# Antibody contacts on the UPF0250 protein CMP95_11285

The antibody Fv described here covers a largely hydrophobic helix face on CMP95_11285, a UPF0250 protein from Gammaproteobacteria, along with neighbouring loops and strands that carry several charged side chains.

Target sequence: MNNRIPLENLKIQFPCEYPIKVIGTTSPKFFMTVMQILLKYDPSLSLAKTSERMSREGKYTSITFQFFAQGEQQLKSMFAELKNCSMVRLVL

Starting design: VH: QVQLVQSGAEVKKPGSSVKVSCKASGGTFSTSLMSWVRQAPGQGLEYLGWILPAGDYTKYNEKFKGRVTITADKSTSTAYMELSSLRSEDTAVYYCARIDINDELDSLDFYWGQGTMVTVSS VL: DVVMTQSPLSLPVTLGQPASISCRSSQSLLDDKGNNLLYWFQQRPGQSPRRLIYKGSDRSSGVPDRFSGSGSGTDFTLKISRVEAEDVGVYYCMQAVRDIMTFGQGTKLEIK

Predicted structure:
């Protein structure tokens, strides 16, 4: 699986569906916090095309959302908020 | 102030289904976890699953996956739990429990409904 | 699955005497911040559960200071320094380290 190309190196045409992968601890608080943040930036968020994977022993979960991205600043603000969460280890 | 009011007691025959409602007032329903816990007579607490209403995102205890369906209606702030293919061992008090994030305590707040007795008898 | 094991399951206590309840988990309950995602609930007869302790050791608002929680990782203890009549009920530990929470079997505290 290839690494994500940084936004400044790729011409992204907004608006678009943008895959956001969030990796963190599998607690209920993780799911609540991530959803709360994502819905703030995309109130139309649909979970119909979400996917998830759990780590060995189930301590960590990776969830991929199809996020409706309206612009670079929206994405950057959303990433910053996710990275500020203690339960979130990585946002791709 | 958060309050949870559940639907009334039910008597059901084996093989049927039951749907219990839980109406929430106070706070923000859409971003809370609305969860379900049951307690058979003389027994301990057993978690069934939860829904995050904002995205209809659900998680189920594997023991009940396939028989339990949890849904939410954001317009009425009501969560539902439906249990199908009922058996006598499903006789229990069913609680809804709302879970909110408490950022100041870095923890979770729990609010419980009054419970709904479901009796399954032939 | 995270298995929560309580002991004892039945705890008769004389009024005014201390009580101690053990809870062990099959996996560590520590999150990345070093917080224990462990809760204690009290269920009085005929009532819904209520939270007594969060993060393994922190008392909920309105819980008397005779209740204390301790422990970390996999081993936790709830103590009542002087049991009162209103403490009768069943006590449950619960983990919140996984997406589906699980409870211990419960400890029934009775006045003898």
């Amino acid at each position: 699986m290839n690494n994500r190309i940084p936004l400044e190196n790729l011409k992204i045409q907004f608006p678009c569906e943008y895959p956001i992968k969030v990796i963190g601890t599998t607690s209920p608080k993780f799911f609540m916090t991530v959803m709360q943040i994502l819905l703030k930036y995309d109130p139309s968020l649909s979970l119909a095309k979400t996917s998830e994977r759990m780590s060995r022993e189930g301590k960590y979960t990776s969830i991929t959302f199809q996020f409706f991205a309206q612009g670079e600043q929206q994405l950057k603000s959303m990433f910053a908020e996710l990275k500020n969460c203690s339960m979130v280890r990585l946002v791709l | 102030q958060v309050q949870l009011v559940q639907s009334g007691a039910e008597v059901k025959k084996p093989g049927s289904s039951v749907k219990v409602s839980c109406k929430a007032s106070g706070g923000t329903f859409s971003t809370s976890l609305m969860s379900w816990v049951r307690q058979a007579p003389g027994q301990g607490l057993e978690y069934l699953g939860w829904i995050l209403p904002a995205g209809d995102y659900t998680k189920y205890n594997e023991k009940f996956k396939g028989r339990v369906t949890i849904t939410a209606d954001k317009s009425t702030s009501t969560a539902y739990m439906e249990l199908s293919s009922l058996r006598s061992e499903d006789t229990a008090v069913y609680y809804c429990a709302r879970i909110d994030i408490n950022d100041e305590l870095d923890s979770l707040d729990f609010y419980w409904g009054q419970g709904t007795m479901v009796t399954v008898s032939s | 699955d995270v298995v929560m094991t309580q002991s004892p399951l039945s705890l008769p206590v004389t009024l005014g005497q201390p009580a101690s309840i053990s809870c062990r988990s099959s996996q560590s309950l520590l999150d990345d911040k070093g917080n224990n995602l462990l809760y204690w609930f009290q269920q009085r007869p005929g009532q819904s559960p209520r939270r007594l302790i969060y993060k393994g050791s922190d008392r909920s608002s309105g819980v008397p200071d005779r209740f204390s929680g301790s422990g970390s990782g996999t081993d936790f203890t709830l103590k009542i320094s002087r049991v009162e009549a209103e403490d009768v009920g069943v006590y449950y530990c619960m983990q919140a380290v996984r997406d589906i929470m699980t409870f211990g079997q419960g400890t029934k505290l009775e006045i003898k």

All structures and outcomes here come from computation, not from experiment. Binder residues carry H: or L: for the heavy or light chain, each numbered sequentially, while target residues have no prefix. Each variant is made from and compared with the working design, the best one so far.

## Around Pro28 and Lys29

The binder is modified through H:Leu33→Met/L:Leu37→Glu, and its predicted affinity rises. In CDR-H1, methionine rests against Pro28 and Met32, as leucine does. In CDR-L1, a leucine that only grazes Ser27 gives way to a glutamate that forms a salt bridge with Lys29. H:Leu52 also gains contact with Phe31, and H:Asp106 a backbone hydrogen bond to Lys29. The new charge pair is a plausible cause, though the two substitutions are not tested apart. Both enter the working design.

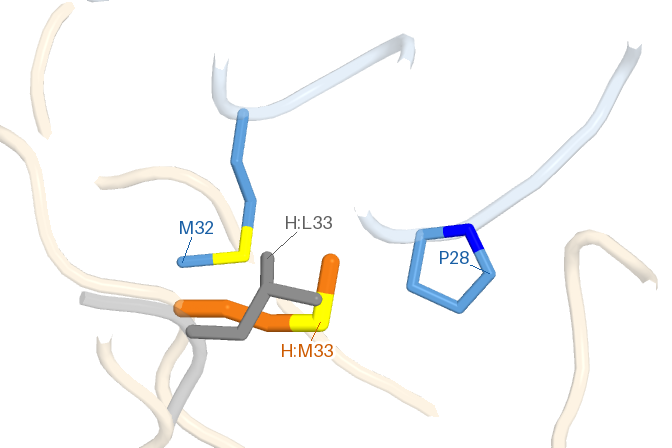
H:Leu33→Met beside Pro28 and Met32, with the old side chain gray, the new one orange and target residues blue. These views use one predicted model apiece and draw its polar contacts as dashes; the text follows the consensus of the predictions, so the two can differ.

## CDR-H2 at Phe31 and Glu52

Judged against the working design, H:Tyr57→Asp/H:Leu108→Ile confers greatly diminished predicted binding. The CDR-H2 tyrosine lies against Phe31 and Leu47 and hydrogen-bonds to Glu52, while the CDR-H3 leucine leans on Lys29. The variant cannot be placed reliably, so its contacts are unknown. Aspartate would remove the aromatic surface and bring a negative charge near Glu52, which may contribute.

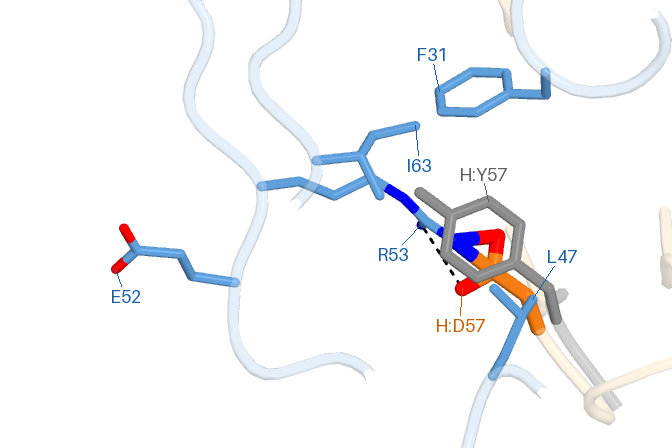
H:Tyr57→Asp with Phe31, Leu47 and Glu52.

The H:Tyr57→Arg/L:Arg98→Trp variant shows far poorer modelled binding. It gives up the same tyrosine and puts a bulky ring in CDR-L3, where arginine only skims Thr26, Ser27, Pro28 and Gly58. No dependable bound arrangement emerges, so the contacts cannot say which substitution matters more.

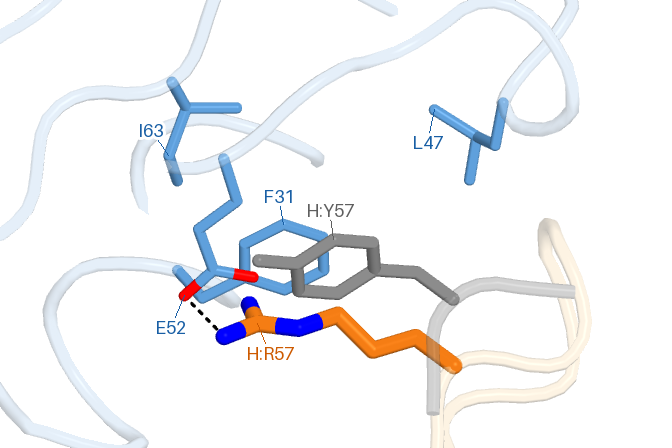
H:Tyr57→Arg with Phe31, Leu47, Glu52 and Ile63.

## The helix and the loop before it

Where H:Met33→Leu/L:Val97→Met is made, computed affinity slips. The restored leucine still meets Pro28 and Met32, and in CDR-L3 both valine and methionine merely brush Thr26 and Ser27. The differences lie elsewhere: H:Tyr57 gains Ile63 but loses its hydrogen bond to Glu52, L:Asp32 loses one to Thr25, and L:Asp99 leaves Phe31. This suggests an indirect effect on how the loops sit.

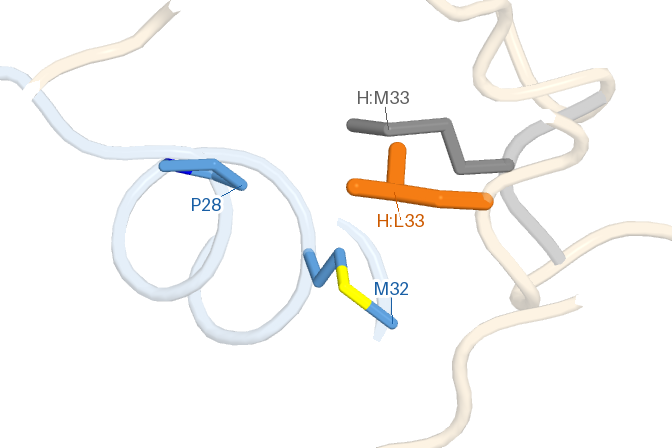
H:Met33→Leu beside Pro28 and Met32.

Compared with the working design, H:Ile99→Val/H:Asp106→Ile is predicted to be much weaker. Both sites are in CDR-H3, and the first hardly reaches Met32 with either side chain. H:Ile106 keeps the backbone hydrogen bond to Lys29 but cannot make aspartate's salt bridge. Losing that charge pair probably matters, despite a new backbone hydrogen bond between H:Gly55 and Leu47.

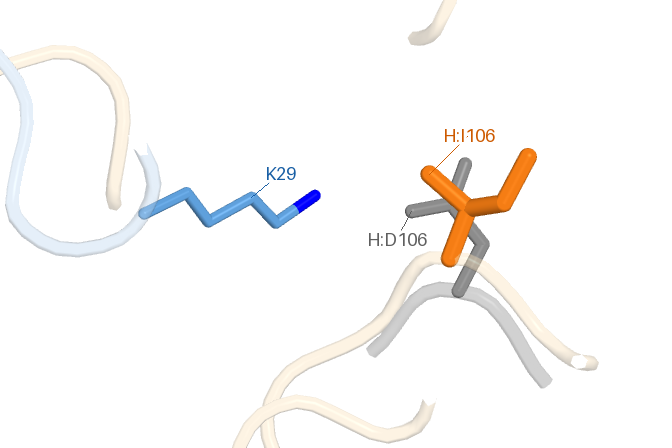
H:Asp106→Ile beside Lys29.

The binder is altered through H:Leu52→Ile/H:Ser107→Ala, and its expected affinity rises sharply. In CDR-H2, isoleucine covers Phe31, Met32 and Met35, just as leucine does. In CDR-H3, alanine is as marginal to Lys29 as serine, and elsewhere L:Asp99 loses contact with Thr26. These contacts do not explain the gain, though isoleucine, which branches closer to the backbone, may fit the hydrophobic patch more snugly. Both substitutions are carried forward.

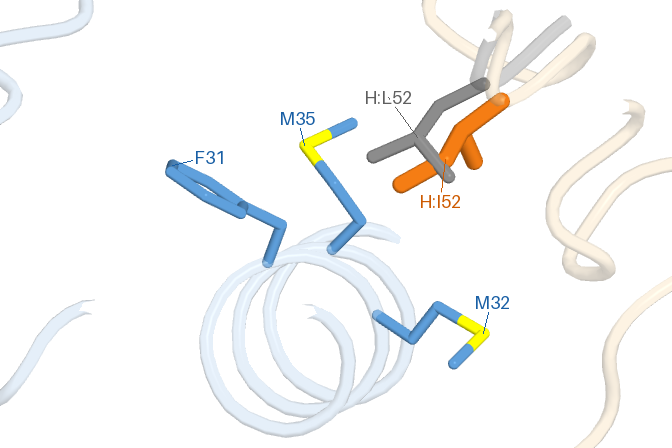
H:Leu52→Ile with Phe31, Met32 and Met35.

Set against the updated working design, H:Ile101→Glu/H:Leu108→Phe gives greatly reduced computed binding. Before the change, these CDR-H3 residues cover the start of the helix, isoleucine on Lys29 and Met32 and leucine on Pro28 and Lys29. Afterwards the binder's placement is uncertain. Burying a charge beside Met32 could be costly, as could forcing a rigid ring into leucine's space.

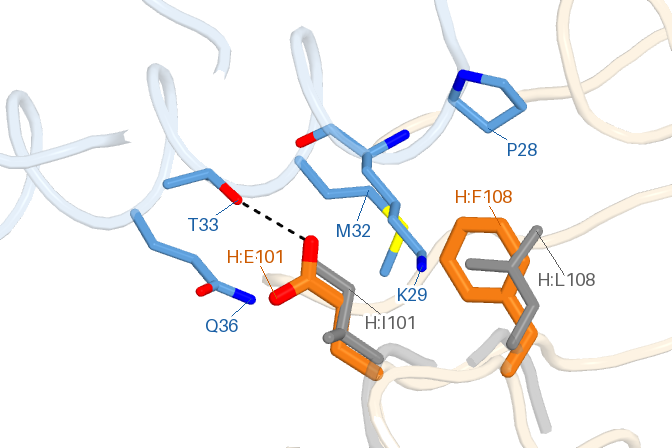
H:Ile101→Glu/H:Leu108→Phe with Pro28, Lys29, Met32, Thr33 and Gln36.

## CDR-L3 and the target's loops

The L:Val97→Thr/L:Asp99→Leu variant shows much poorer predicted binding. Threonine, like valine, scarcely meets Thr26 and Ser27. Aspartate sits against Phe31 and Met54, whereas leucine makes only glancing contacts, including with Phe31 and Glu52. H:Ile52 also loses Met32, H:Lys59 loses Phe31 and L:Asp32 no longer rests on Thr25, although H:Ile101 gains Thr33 and L:Lys33 hydrogen-bonds to Ser86. A more hydrophobic side chain does not necessarily pack better, even among hydrophobic neighbours.

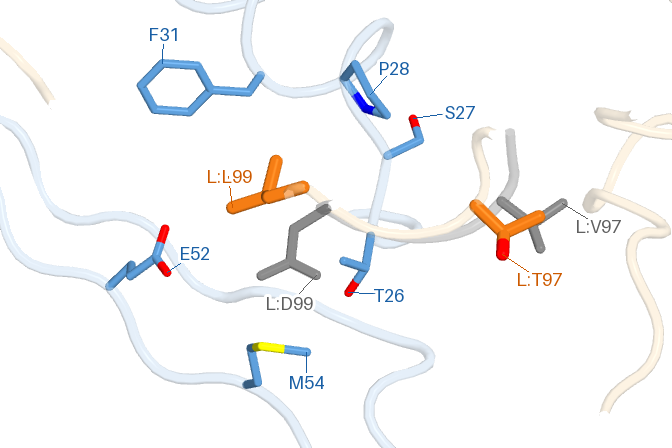
L:Val97→Thr/L:Asp99→Leu with Thr26, Ser27, Phe31 and Met54.

With H:Ala107→Ser/L:Val97→Met in place, modelled affinity drops. Both sites stay peripheral, near Lys29 and Thr26 respectively. H:Ile101 gains Thr33, but the light chain loses packing at Thr25 and Pro28, along with the hydrogen bond from L:Arg98 to the Glu57 backbone. L:Met97 now features in two setbacks and may unsettle its loop, though it is paired with another substitution each time.

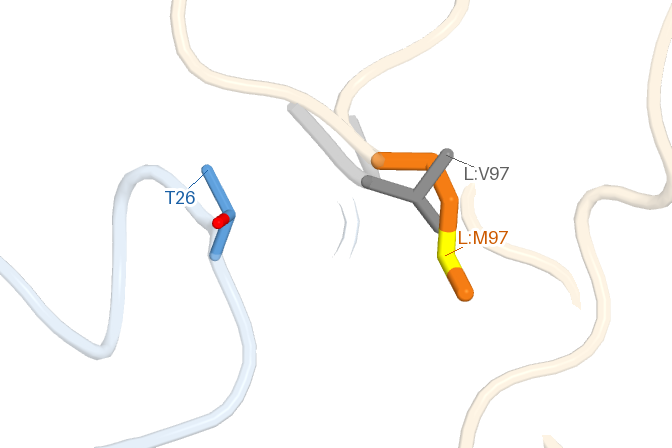
L:Val97→Met beside Thr26.

Relative to the working design, L:Gln27→Tyr/L:Arg98→Tyr is computed to be weaker. In CDR-L1, glutamine just reaches Glu57, while tyrosine finds no lasting contact. L:Arg98 lies along Gly58 and Lys59 and hydrogen-bonds to the Glu57 backbone. Its replacement touches Met54 and Gly58 without that bond, which suggests that a long, flexible donor suits this loop. Leu47 also passes from H:Tyr57 to H:Asp56, and L:Ala96 leaves Pro28.

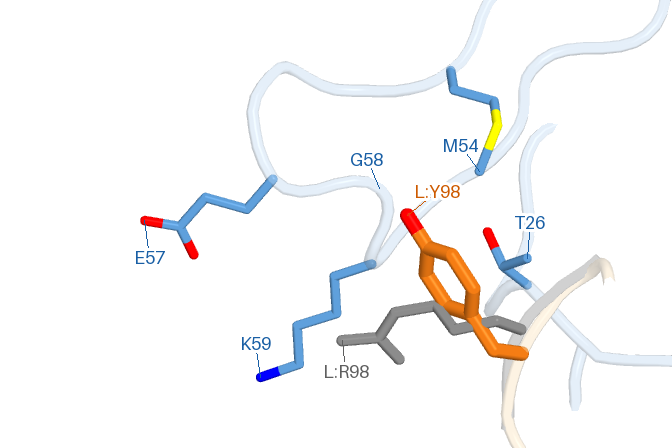
L:Arg98→Tyr with Met54, Glu57, Gly58 and Lys59.

## CDR-H2 across Phe31, Met35 and Leu39

Judged against the working design, H:Ala54→Trp/H:Ile101→Trp brings a steep loss of predicted binding. The small CDR-H2 alanine abuts Leu39, and the isoleucine covers Lys29 and Met32. With two tryptophans the complex cannot be modelled with confidence. Crowding at either site is a reasonable guess.

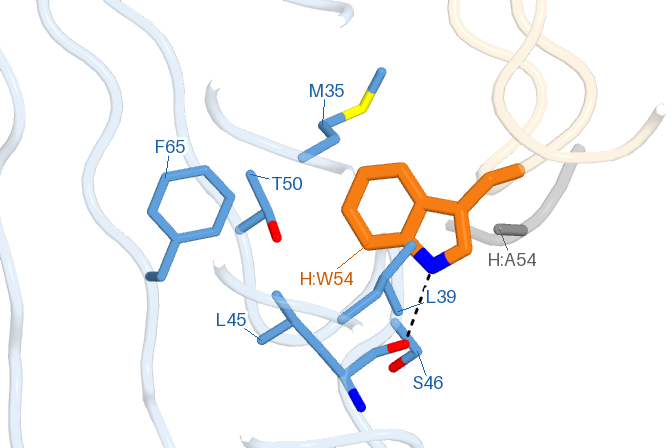
H:Ala54→Trp with Met35, Leu39 and Leu45.

The H:Tyr57→His/L:Met101→Asn variant shows far poorer computed binding. Histidine keeps the hydrogen bond to Glu52 but loses tyrosine's packing against Phe31, Met35, Leu47 and Ile63. In CDR-L3, asparagine only grazes Pro28, on which methionine rests. H:Asp56 picks up Leu47 and L:Asp99 picks up Thr26, but these apparently cannot replace the nonpolar contact lost at the two sites.

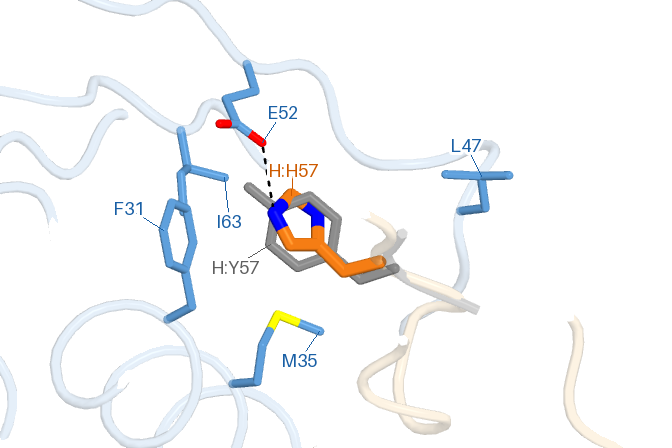
H:Tyr57→His with Phe31, Met35, Leu47, Glu52 and Ile63.

Where H:Ile52→Tyr/H:Tyr57→Val is made, expected affinity declines. H:Tyr52 retains isoleucine's contacts with Phe31, Met32 and Met35. H:Val57 reaches only Phe31, giving up Met35, Leu47, Ile63 and the bond to Glu52, so it is probably too short for the site. L:Asp99 gains Ser27, while H:Lys59, H:Leu108 and L:Asp32 lose packing on Phe31, Lys29 and Thr25 respectively.

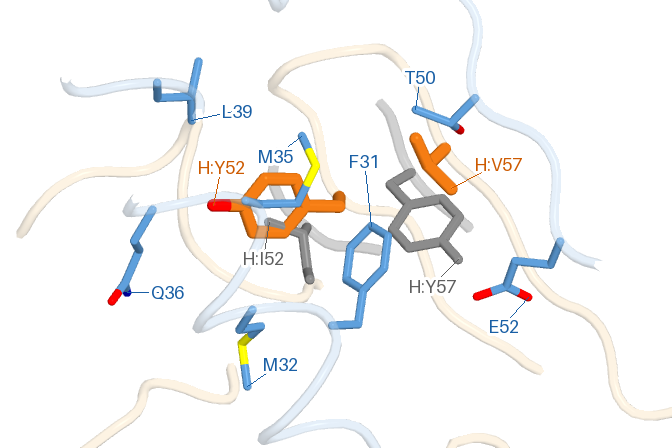
H:Ile52→Tyr/H:Tyr57→Val with Phe31, Met32, Met35 and Glu52.

Next to the working design, H:Gly55→Pro/H:Ala107→Ser is predicted to be stronger. Glycine offers little to Met35 and Leu47, whereas proline nestles against both and takes over Leu39 from H:Ala54. Its ring adds nonpolar surface and may stiffen CDR-H2. Serine, like alanine, hardly meets Lys29, so proline is the likelier contributor, though it is not tested alone. Both substitutions are kept.

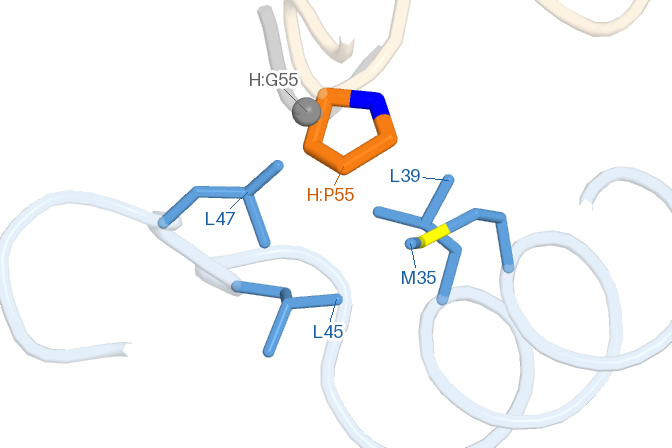
H:Gly55→Pro with Met35, Leu39, Leu45 and Leu47.

The binder is changed through H:Pro55→Met/H:Tyr57→Arg, and its modelled affinity falls steeply. Methionine keeps Met35 and Leu39 but trades Leu47 for Leu45 and Ser46. Arginine keeps Met35 and forms a salt bridge with Glu52, yet loses Phe31 and Leu47. Elsewhere, contacts appear at Thr33 and Thr26, while light-chain packing is lost at Thr25, Pro28 and Met54. The new charge pair seems a poor exchange for the hydrophobic contacts.

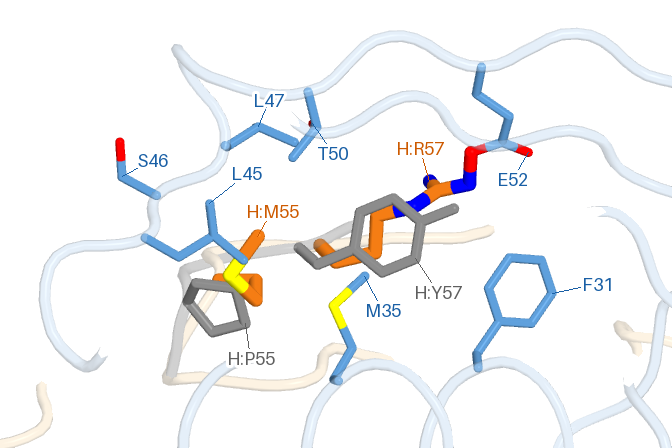
H:Pro55→Met/H:Tyr57→Arg with Phe31, Met35, Leu47 and Glu52.

## The whole interface

The best design overall is the H:Gly55→Pro/H:Ala107→Ser variant, which is predicted to bind far better than the start and has a confidently modelled interface. With H:Ser107 restored, its net substitutions are H:Leu33→Met/H:Leu52→Ile/H:Gly55→Pro/L:Leu37→Glu.

Final design: VH: QVQLVQSGAEVKKPGSSVKVSCKASGGTFSTSMMSWVRQAPGQGLEYLGWIIPAPDYTKYNEKFKGRVTITADKSTSTAYMELSSLRSEDTAVYYCARIDINDELDSLDFYWGQGTMVTVSS VL: DVVMTQSPLSLPVTLGQPASISCRSSQSLLDDKGNNELYWFQQRPGQSPRRLIYKGSDRSSGVPDRFSGSGSGTDFTLKISRVEAEDVGVYYCMQAVRDIMTFGQGTKLEIK

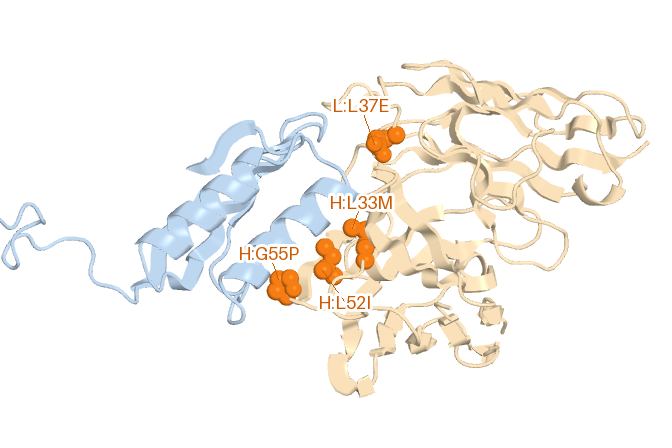
The final complex, with the target pale blue, the binder pale orange and side chains that differ from the start as orange spheres.

Because the substitutions come in pairs, preferences at single positions are inferences. The predictions favor moderately sized nonpolar side chains along the helix: H:Met33, H:Ile101, H:Leu108 and L:Met101 around Pro28, Lys29 and Met32, H:Ile52 alongside H:Trp50 on Phe31, and H:Pro55 among Met35, Leu39 and Leu47. They also favor H:Tyr57, which combines broad packing with a hydrogen bond to Glu52; every variant replacing it fares worse.

Around that core, the favored designs offer the acidic H:Asp106 and L:Glu37 to Lys29, keep L:Arg98 at the Glu57 backbone and hold L:Asp99 against Phe31 and Met54. The salt bridges from H:Lys59 to Glu52 and from L:Asp32 to Arg89 are present but untested. The predictions argue against large rings at H:Ala54, H:Ile101 and H:Leu108, polar replacements within the hydrophobic contacts, changes at L:Val97, and giving up packing on Phe31 and Leu47 to gain a salt bridge.